The target was a bacterial helix-turn-helix transcriptional regulator.

Target sequence: MYTPKSNQSKLAQADAPTQLIGVAQTMRIIGGKWKMVILAQLREEPRRFSSLQRAVPGITQRMLTLQLRELEADGLVVRTVYRQVPPRVDYALTPLGQSLLPVLNEMQWWGDAYATRAGRGKRTPQ

Starting binder sequence: GKTKAERYREALAEYRQNLRDISRLILQKIEAGESDEDIKEAAQDDLNSALIVFLTDVEEILQ

Structure prediction before any mutation:
């Protein structure tokens, strides 16, 4: 097996498997169109279902339900149930979910930088 | 202690009462002239929350 000696900057060490298992695991958990956006909306405070749906334009009720269930199953979001009349349920980040916020911040920074450098913000004058 | 059957009956009775309360609130909002969108959002939240409470109780009973 050939391994170039000049390959010092790679995430995988020369002696380690070439797969980025941690990156693949991360994408399996938070990948897709909706999950990171939902997590972002929970950054500052707990939210009710309708508040989340309004904050994530284009998401349907069915899709938000599914996304929240998956985020709960992965330990990133928790429900808090208030037994009042009528009952109230809030969604919030768990400590594990909060640990993703620096990752979200870096993704935001990179995405904004990409749009600027790639000219994605250019518009033909109307 | 309460038996599993007694706890289930209580959880179901609570769920039914929550649905009656939500129905009353919807009618009150209609009569008060709240917007259709606000009524739908409140109902969505209230119904979702009531179901979650019931399912949580059932899961605890049936452990």
């Amino acid at each position: 097996m050939y391994t170039p000696k000049s390959n010092q900057s790679k995430l995988a060490q020369a002696d380690a498997p070439t797969q980025l298992i941690g990156v693949a695991q991360t994408m399996r958990i938070i990948g897709g169109k909706w999950k990171m956006v939902i997590l972002a909306q929970l950054r500052e405070e707990p939210r009710r279902f309708s508040s989340l749906q309004r904050a994530v334009p284009g998401i349907t009720q069915r899709m938000l339900t599914l996304q929240l269930r998956e985020l709960e199953a992965d330990g990133l979001v928790v429900r808090t149930v208030y037994r009042q009349v009528p009952p109230r349920v809030d969604y919030a980040l768990t400590p594990l979910g909060q640990s993703l916020l620096p990752v979200l911040n870096e993704m935001q920074w990179w995405g904004d930088a990409y749009a600027t450098r790639a000219g994605r913000g250019k518009r033909t004058p109307q | 202690g309460k038996t599993k059957a007694e706890r289930y009956r209580e959880a179901l009775a609570e769920y039914r009462q929550n649905l009656r309360d939500i129905s009353r609130l919807i009618l009150q909002k209609i009569e008060a002239g709240e917007s259709d969108e606000d009524i739908k959002e409140a109902a969505q939240d209230d119904l979702n929350s009531a179901l979650i409470v019931f399912l949580t109780d059932v899961e605890e009973i049936l452990q």

All structures and binding effects described here were predicted by computation, not measured in a laboratory.

The first variant carried D46W, which greatly boosted predicted binding over the starting design. In the binder's second helix, D46 had formed a salt bridge with target R48 and lain against target loop residue P86. Tryptophan gave up the bridge but kept the proline contact, and binder D45 gained a bridge to target R54. A broad aromatic ring may cover proline better than a carboxylate does. This variant became the reference, the best design so far and the parent of the next.

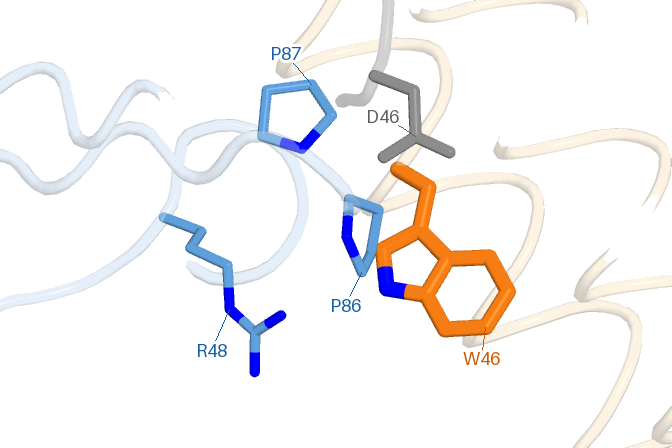
D46W near target R48, P86 and P87, with the old side chain gray, the new one orange and target residues blue. Dashes in these pictures mark polar contacts in a single prediction; the text counts only contacts that most of the models share.

E14D/D45E was then compared with the reference, and the predicted advantage went to the reference. Shortening residue 14, in the first helix, broke its salt bridge with target R83. Lengthening residue 45 preserved hydrogen bonding to target S50 but lost the bridges to R48 and R54. Both mutations conserved charge, which suggested that reach mattered too.

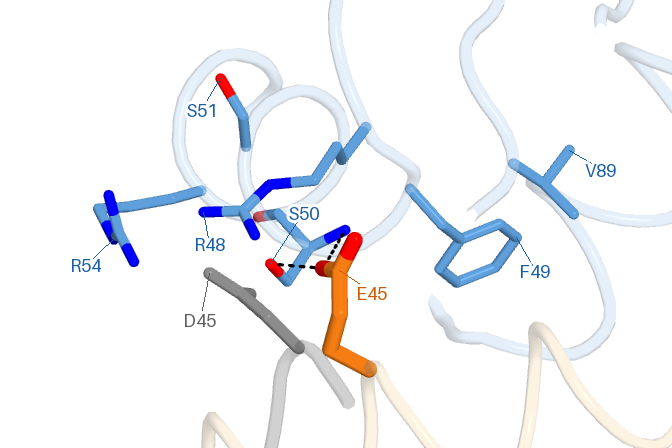
D45E beside target R48, S50 and R54.

The binder with E41I/N48S was a stronger predicted hit than the reference and replaced it. E41 had formed a salt bridge with target R54, which isoleucine only grazed, while binder Q44 gained a hydrogen bond to that arginine. Binder residue 48 made only marginal contact before and after. The contacts did not clearly explain the gain, and neither mutation was tested alone.

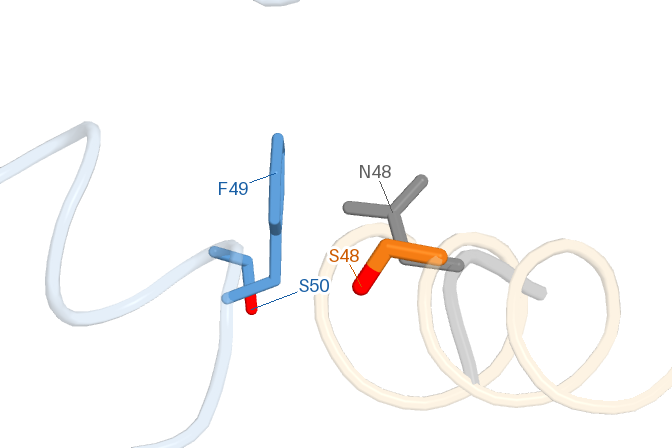
N48S near target F49 and S50.

Predicted affinity for the D45L/S48V variant fell sharply. Valine reached target F49, but leucine, although it rested against target R48 and S50, could reproduce neither the aspartate's salt bridges nor its hydrogen bond. Hydrogen bonds from binder Q44 and S49 also disappeared. The added nonpolar contact was probably a poor exchange for this polar network.

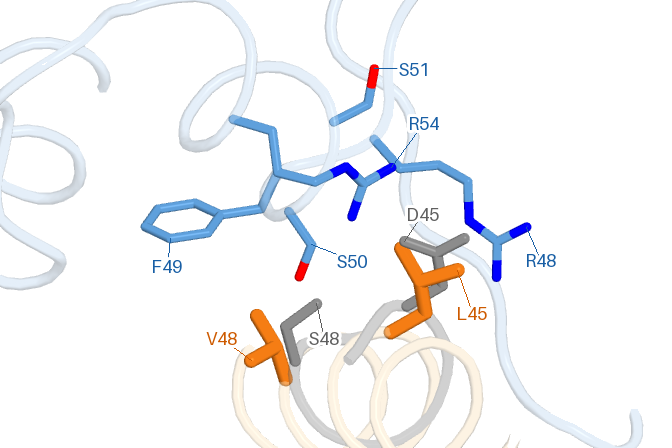
D45L/S48V among target R48, F49, S50 and R54.

Relative to the reference, N18D/Q44F made the modelled interaction much weaker. Binder residue 18 stayed against target P87, now carrying a charge. Phenylalanine at 44 spread across target F49, S50, Q53 and Q61 but surrendered the hydrogen bond to R54. Either that loss or a carboxylate beside a nonpolar proline could have been costly.

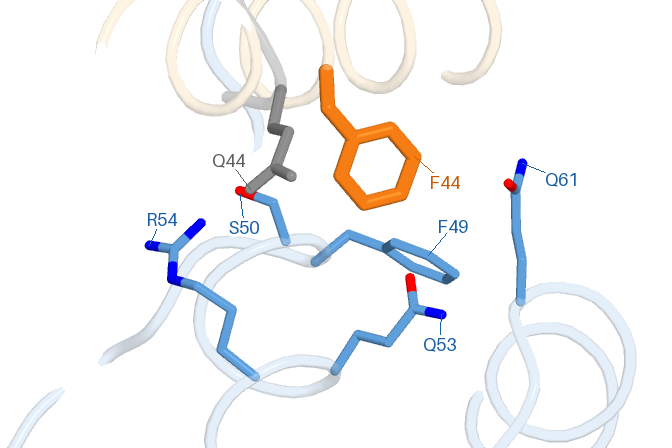
Q44F near target F49, S50, Q53, R54 and Q61.

E59Y was predicted to impair binding severely. Near the end of the second helix, E59 had formed a salt bridge with target R69, whereas tyrosine found no lasting partner. Since this mutation was made alone, the result suggested that the charge pair was valuable.

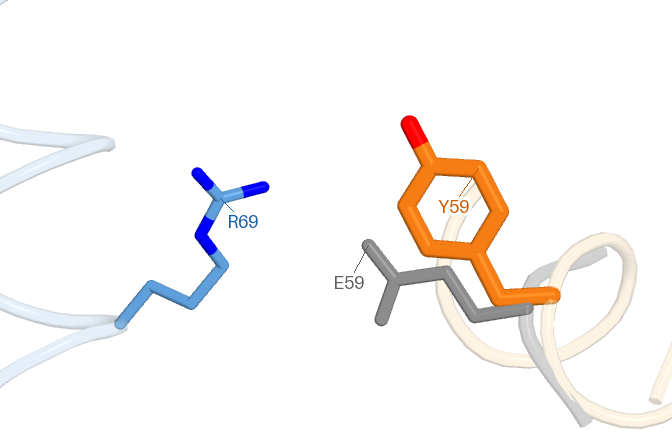
E59Y beside target R69.

What L51N/I52F did was greatly reduce predicted binding. Binder L51 had only brushed target Q61, and asparagine made no stable contact. Phenylalanine at 52 kept the isoleucine's contacts with target R79 and V89 but lost F49, and binder T56 lost a hydrogen bond to R79. The ring may have fitted poorly, although asparagine could also have destabilized the helix.

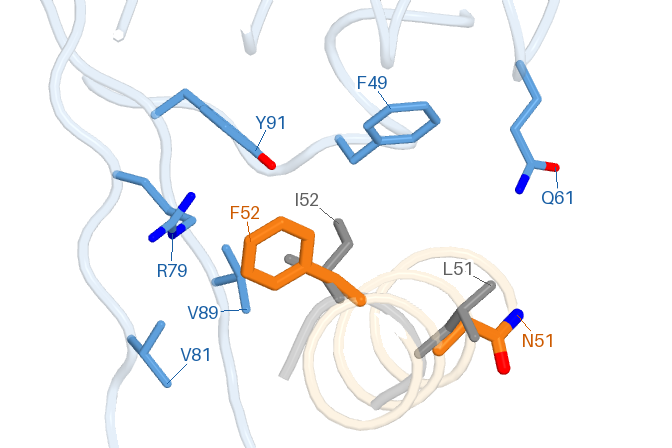
L51N/I52F near target F49, Q61, R79 and V89.

Between D45N/D57E and the reference, the computed advantage lay heavily with the reference. E57 retained the salt bridge to target R83. N45 still hydrogen-bonded to target S50 but, being neutral, could not bridge to R48 or R54. The missing charge was the likelier cause, though the pair did not isolate it.

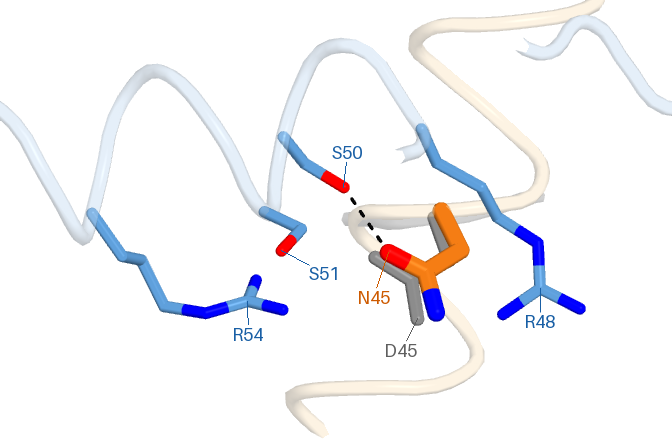
D45N beside target R48, S50 and R54.

The binder with S49F was a far weaker predicted hit than the reference. Serine had sat against target R88 and hydrogen-bonded to the backbone of V89, in a strand. The variant could not be placed reliably on the target, so its contacts were unknown. A bulky ring with no hydrogen-bonding group plausibly did not suit so close an approach to the backbone.

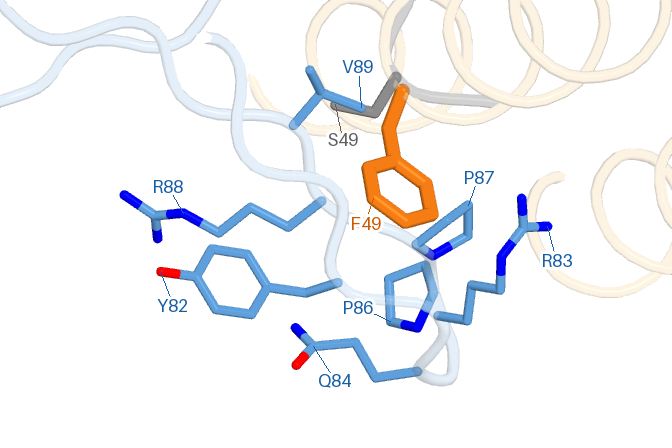
S49F laid onto the reference's pose, near target P87, R88 and V89.

Predicted affinity for the S49D variant rose, and it became the reference. Aspartate kept the contact with target R88 and the hydrogen bond to the V89 backbone, while adding packing against V89 and a salt bridge with target R48. It appeared short enough to fit where serine had, yet able to answer a nearby positive charge.

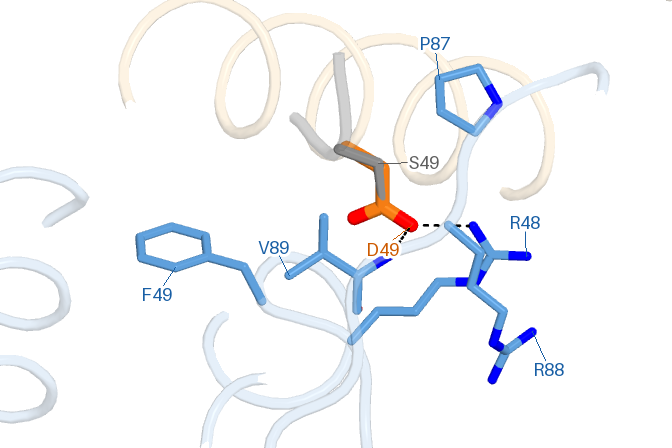
S49D among target R48, R88 and V89.

Relative to this reference, W46F/I52W weakened the predicted interaction. Phenylalanine at 46 still lay on target P86. Tryptophan at 52 kept target F49 and V89 and also reached T65 and R79, but binder D49 lost its hold on V89, including the hydrogen bond. The larger ring may have displaced the helix, or the smaller one may have covered P86 less well.

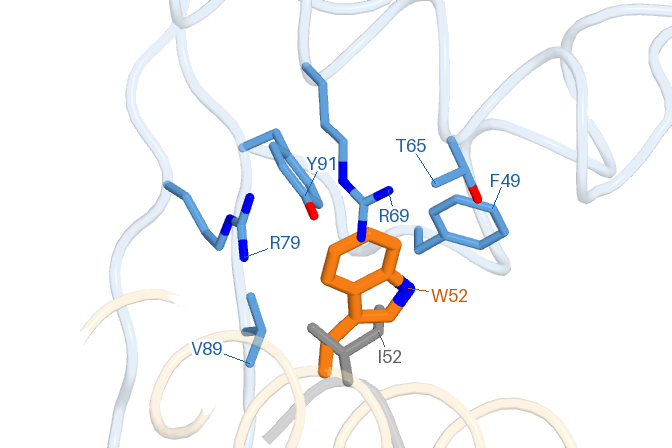
I52W near target F49, T65, R79 and V89.

D49E was predicted to impair binding greatly. Glutamate preserved the bridge to target R48 and the hydrogen bond to the V89 backbone, and added one to S50. However, it no longer packed against V89, and binder Q44 and I22 lost their links to target R54 and P86. The extra methylene may have shifted the binder out of its best fit.

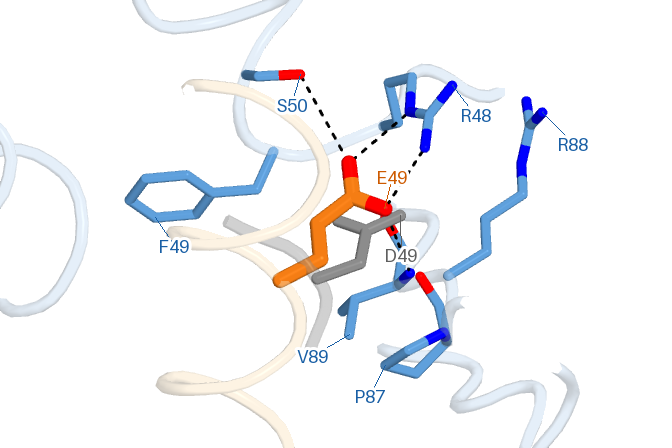
D49E beside target R48, S50, R88 and V89.

What L25P/D49N did was sharply lower predicted binding. Binder L25 had rested on target P86, and D49 had joined target R48 to the V89 backbone. No trustworthy pose emerged for the variant. Proline could have disrupted the first helix, and asparagine removed a charge, but their effects could not be separated.

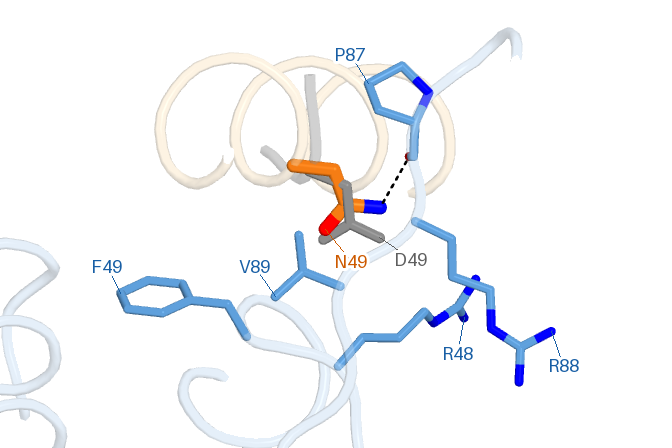
D49N near target R48, R88 and V89.

L25K/V53E against the reference gave the predicted advantage to the reference. Lysine still touched target P86. Glutamate at 53 kept the valine's contact with target P87, reached V81 and formed a salt bridge with R83, while binder E14 lost its own bridge to R83. The variant thus seemed merely to swap partners for that arginine, while placing charges against nonpolar prolines.

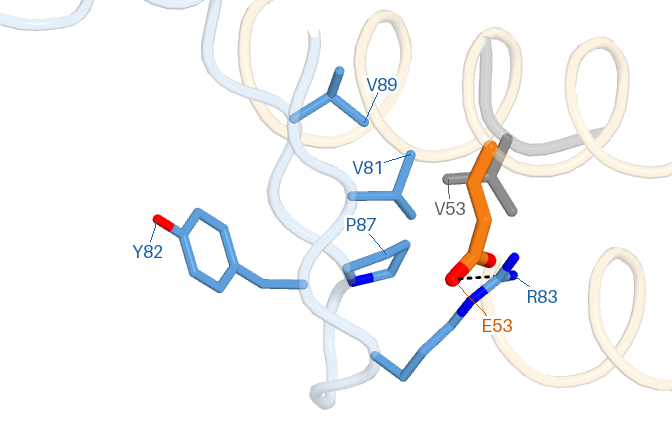
V53E among target V81, R83 and P87.

The binder with D49A/D57M was a much weaker predicted hit than the reference. Alanine nestled against target P87, R88 and V89 without the salt bridge to R48 or the backbone hydrogen bond. Methionine barely reached target R83, with which D57 had paired. Small size alone apparently could not make up for the lost polar interactions.

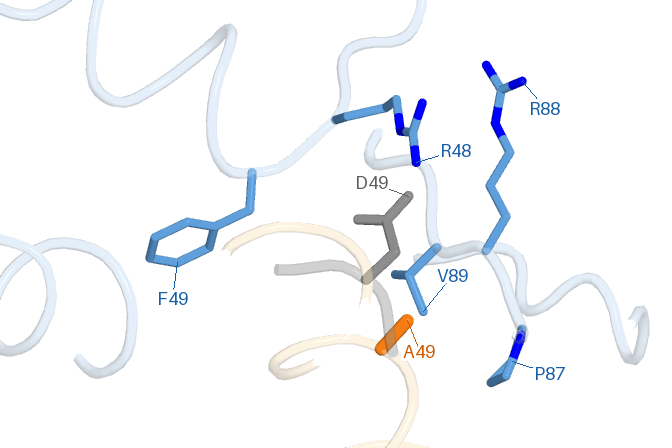
D49A near target R48, P87, R88 and V89.

Predicted affinity for the R24W variant stayed about the same, and the reference was kept. In the first helix, R24 had only skimmed target V85, and tryptophan made no persistent contact. The position probably lay too far toward the edge of the interface to matter much.

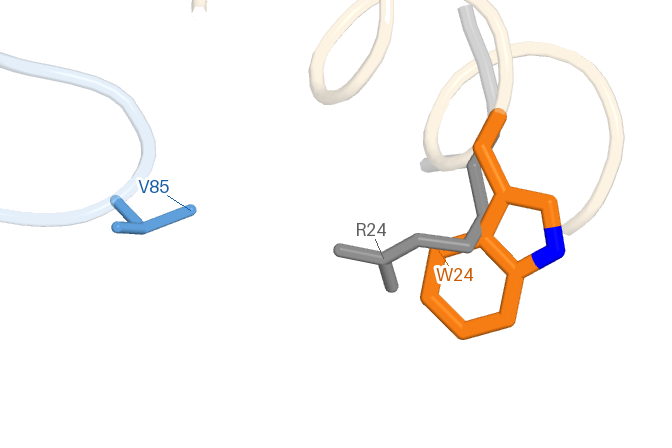
R24W near target V85.

Relative to the reference, D49N/D57W made the computed interaction far weaker. Asparagine stayed against target R88 and V89, but its hydrogen bond went to the backbone of P87 rather than V89, and the bridge to R48 vanished. Tryptophan lost the bridge to target R83 and found no replacement. Removing acids from an arginine-rich surface probably explained the decline, though the share of each was unknown.

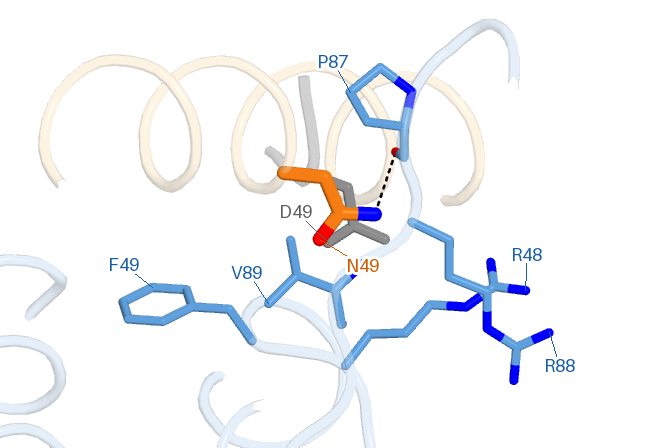
D49N beside target R48, P87, R88 and V89.

The best design overall carried E41I/D46W/N48S/S49D. It was predicted to bind far better than the starting design, with a confidently modelled interface.

Final binder sequence: GKTKAERYREALAEYRQNLRDISRLILQKIEAGESDEDIKIAAQDWLSDALIVFLTDVEEILQ

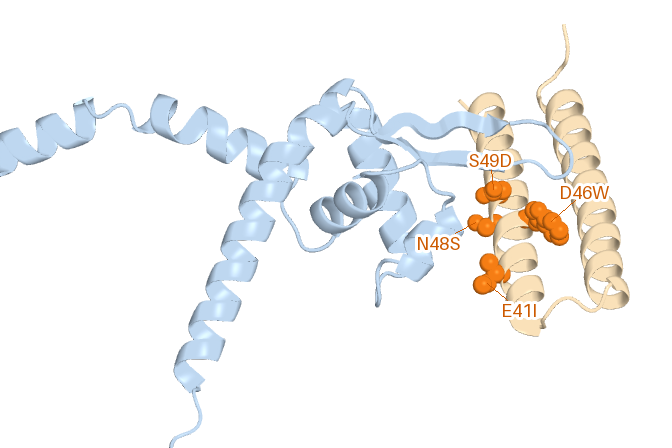
The final complex, with the target pale blue, the binder pale orange and the side chains that differ from the start shown as orange spheres.

For this target, the predictions favored acidic side chains of the right length facing its arginines. Binder D49 paired with target R48 while hydrogen-bonding to the V89 backbone, and binder D45 engaged target S50 and R54. Binder E59 met target R69, and binder E14 and D57 met target R83. Binder Q44 and T56 added hydrogen bonds to target R54 and R79. Single mutations supported the choices at 49 and 59, while the evidence for 14, 44, 45 and 57 came from pairs.

The predictions also favored largely nonpolar cover for the target's proline loop, above all binder W46 on P86, with I22 and L25 alongside and V53 on P87. Binder I52 supplied a medium-sized aliphatic group against target F49 and V89. The changes to avoid were longer or bulkier residues at binder position 49 and loss of the acid at 59. On less direct evidence, so were replacing D45, neutralizing D57, aromatic rings at 44 or 52, proline within the first helix and charges against the target's prolines.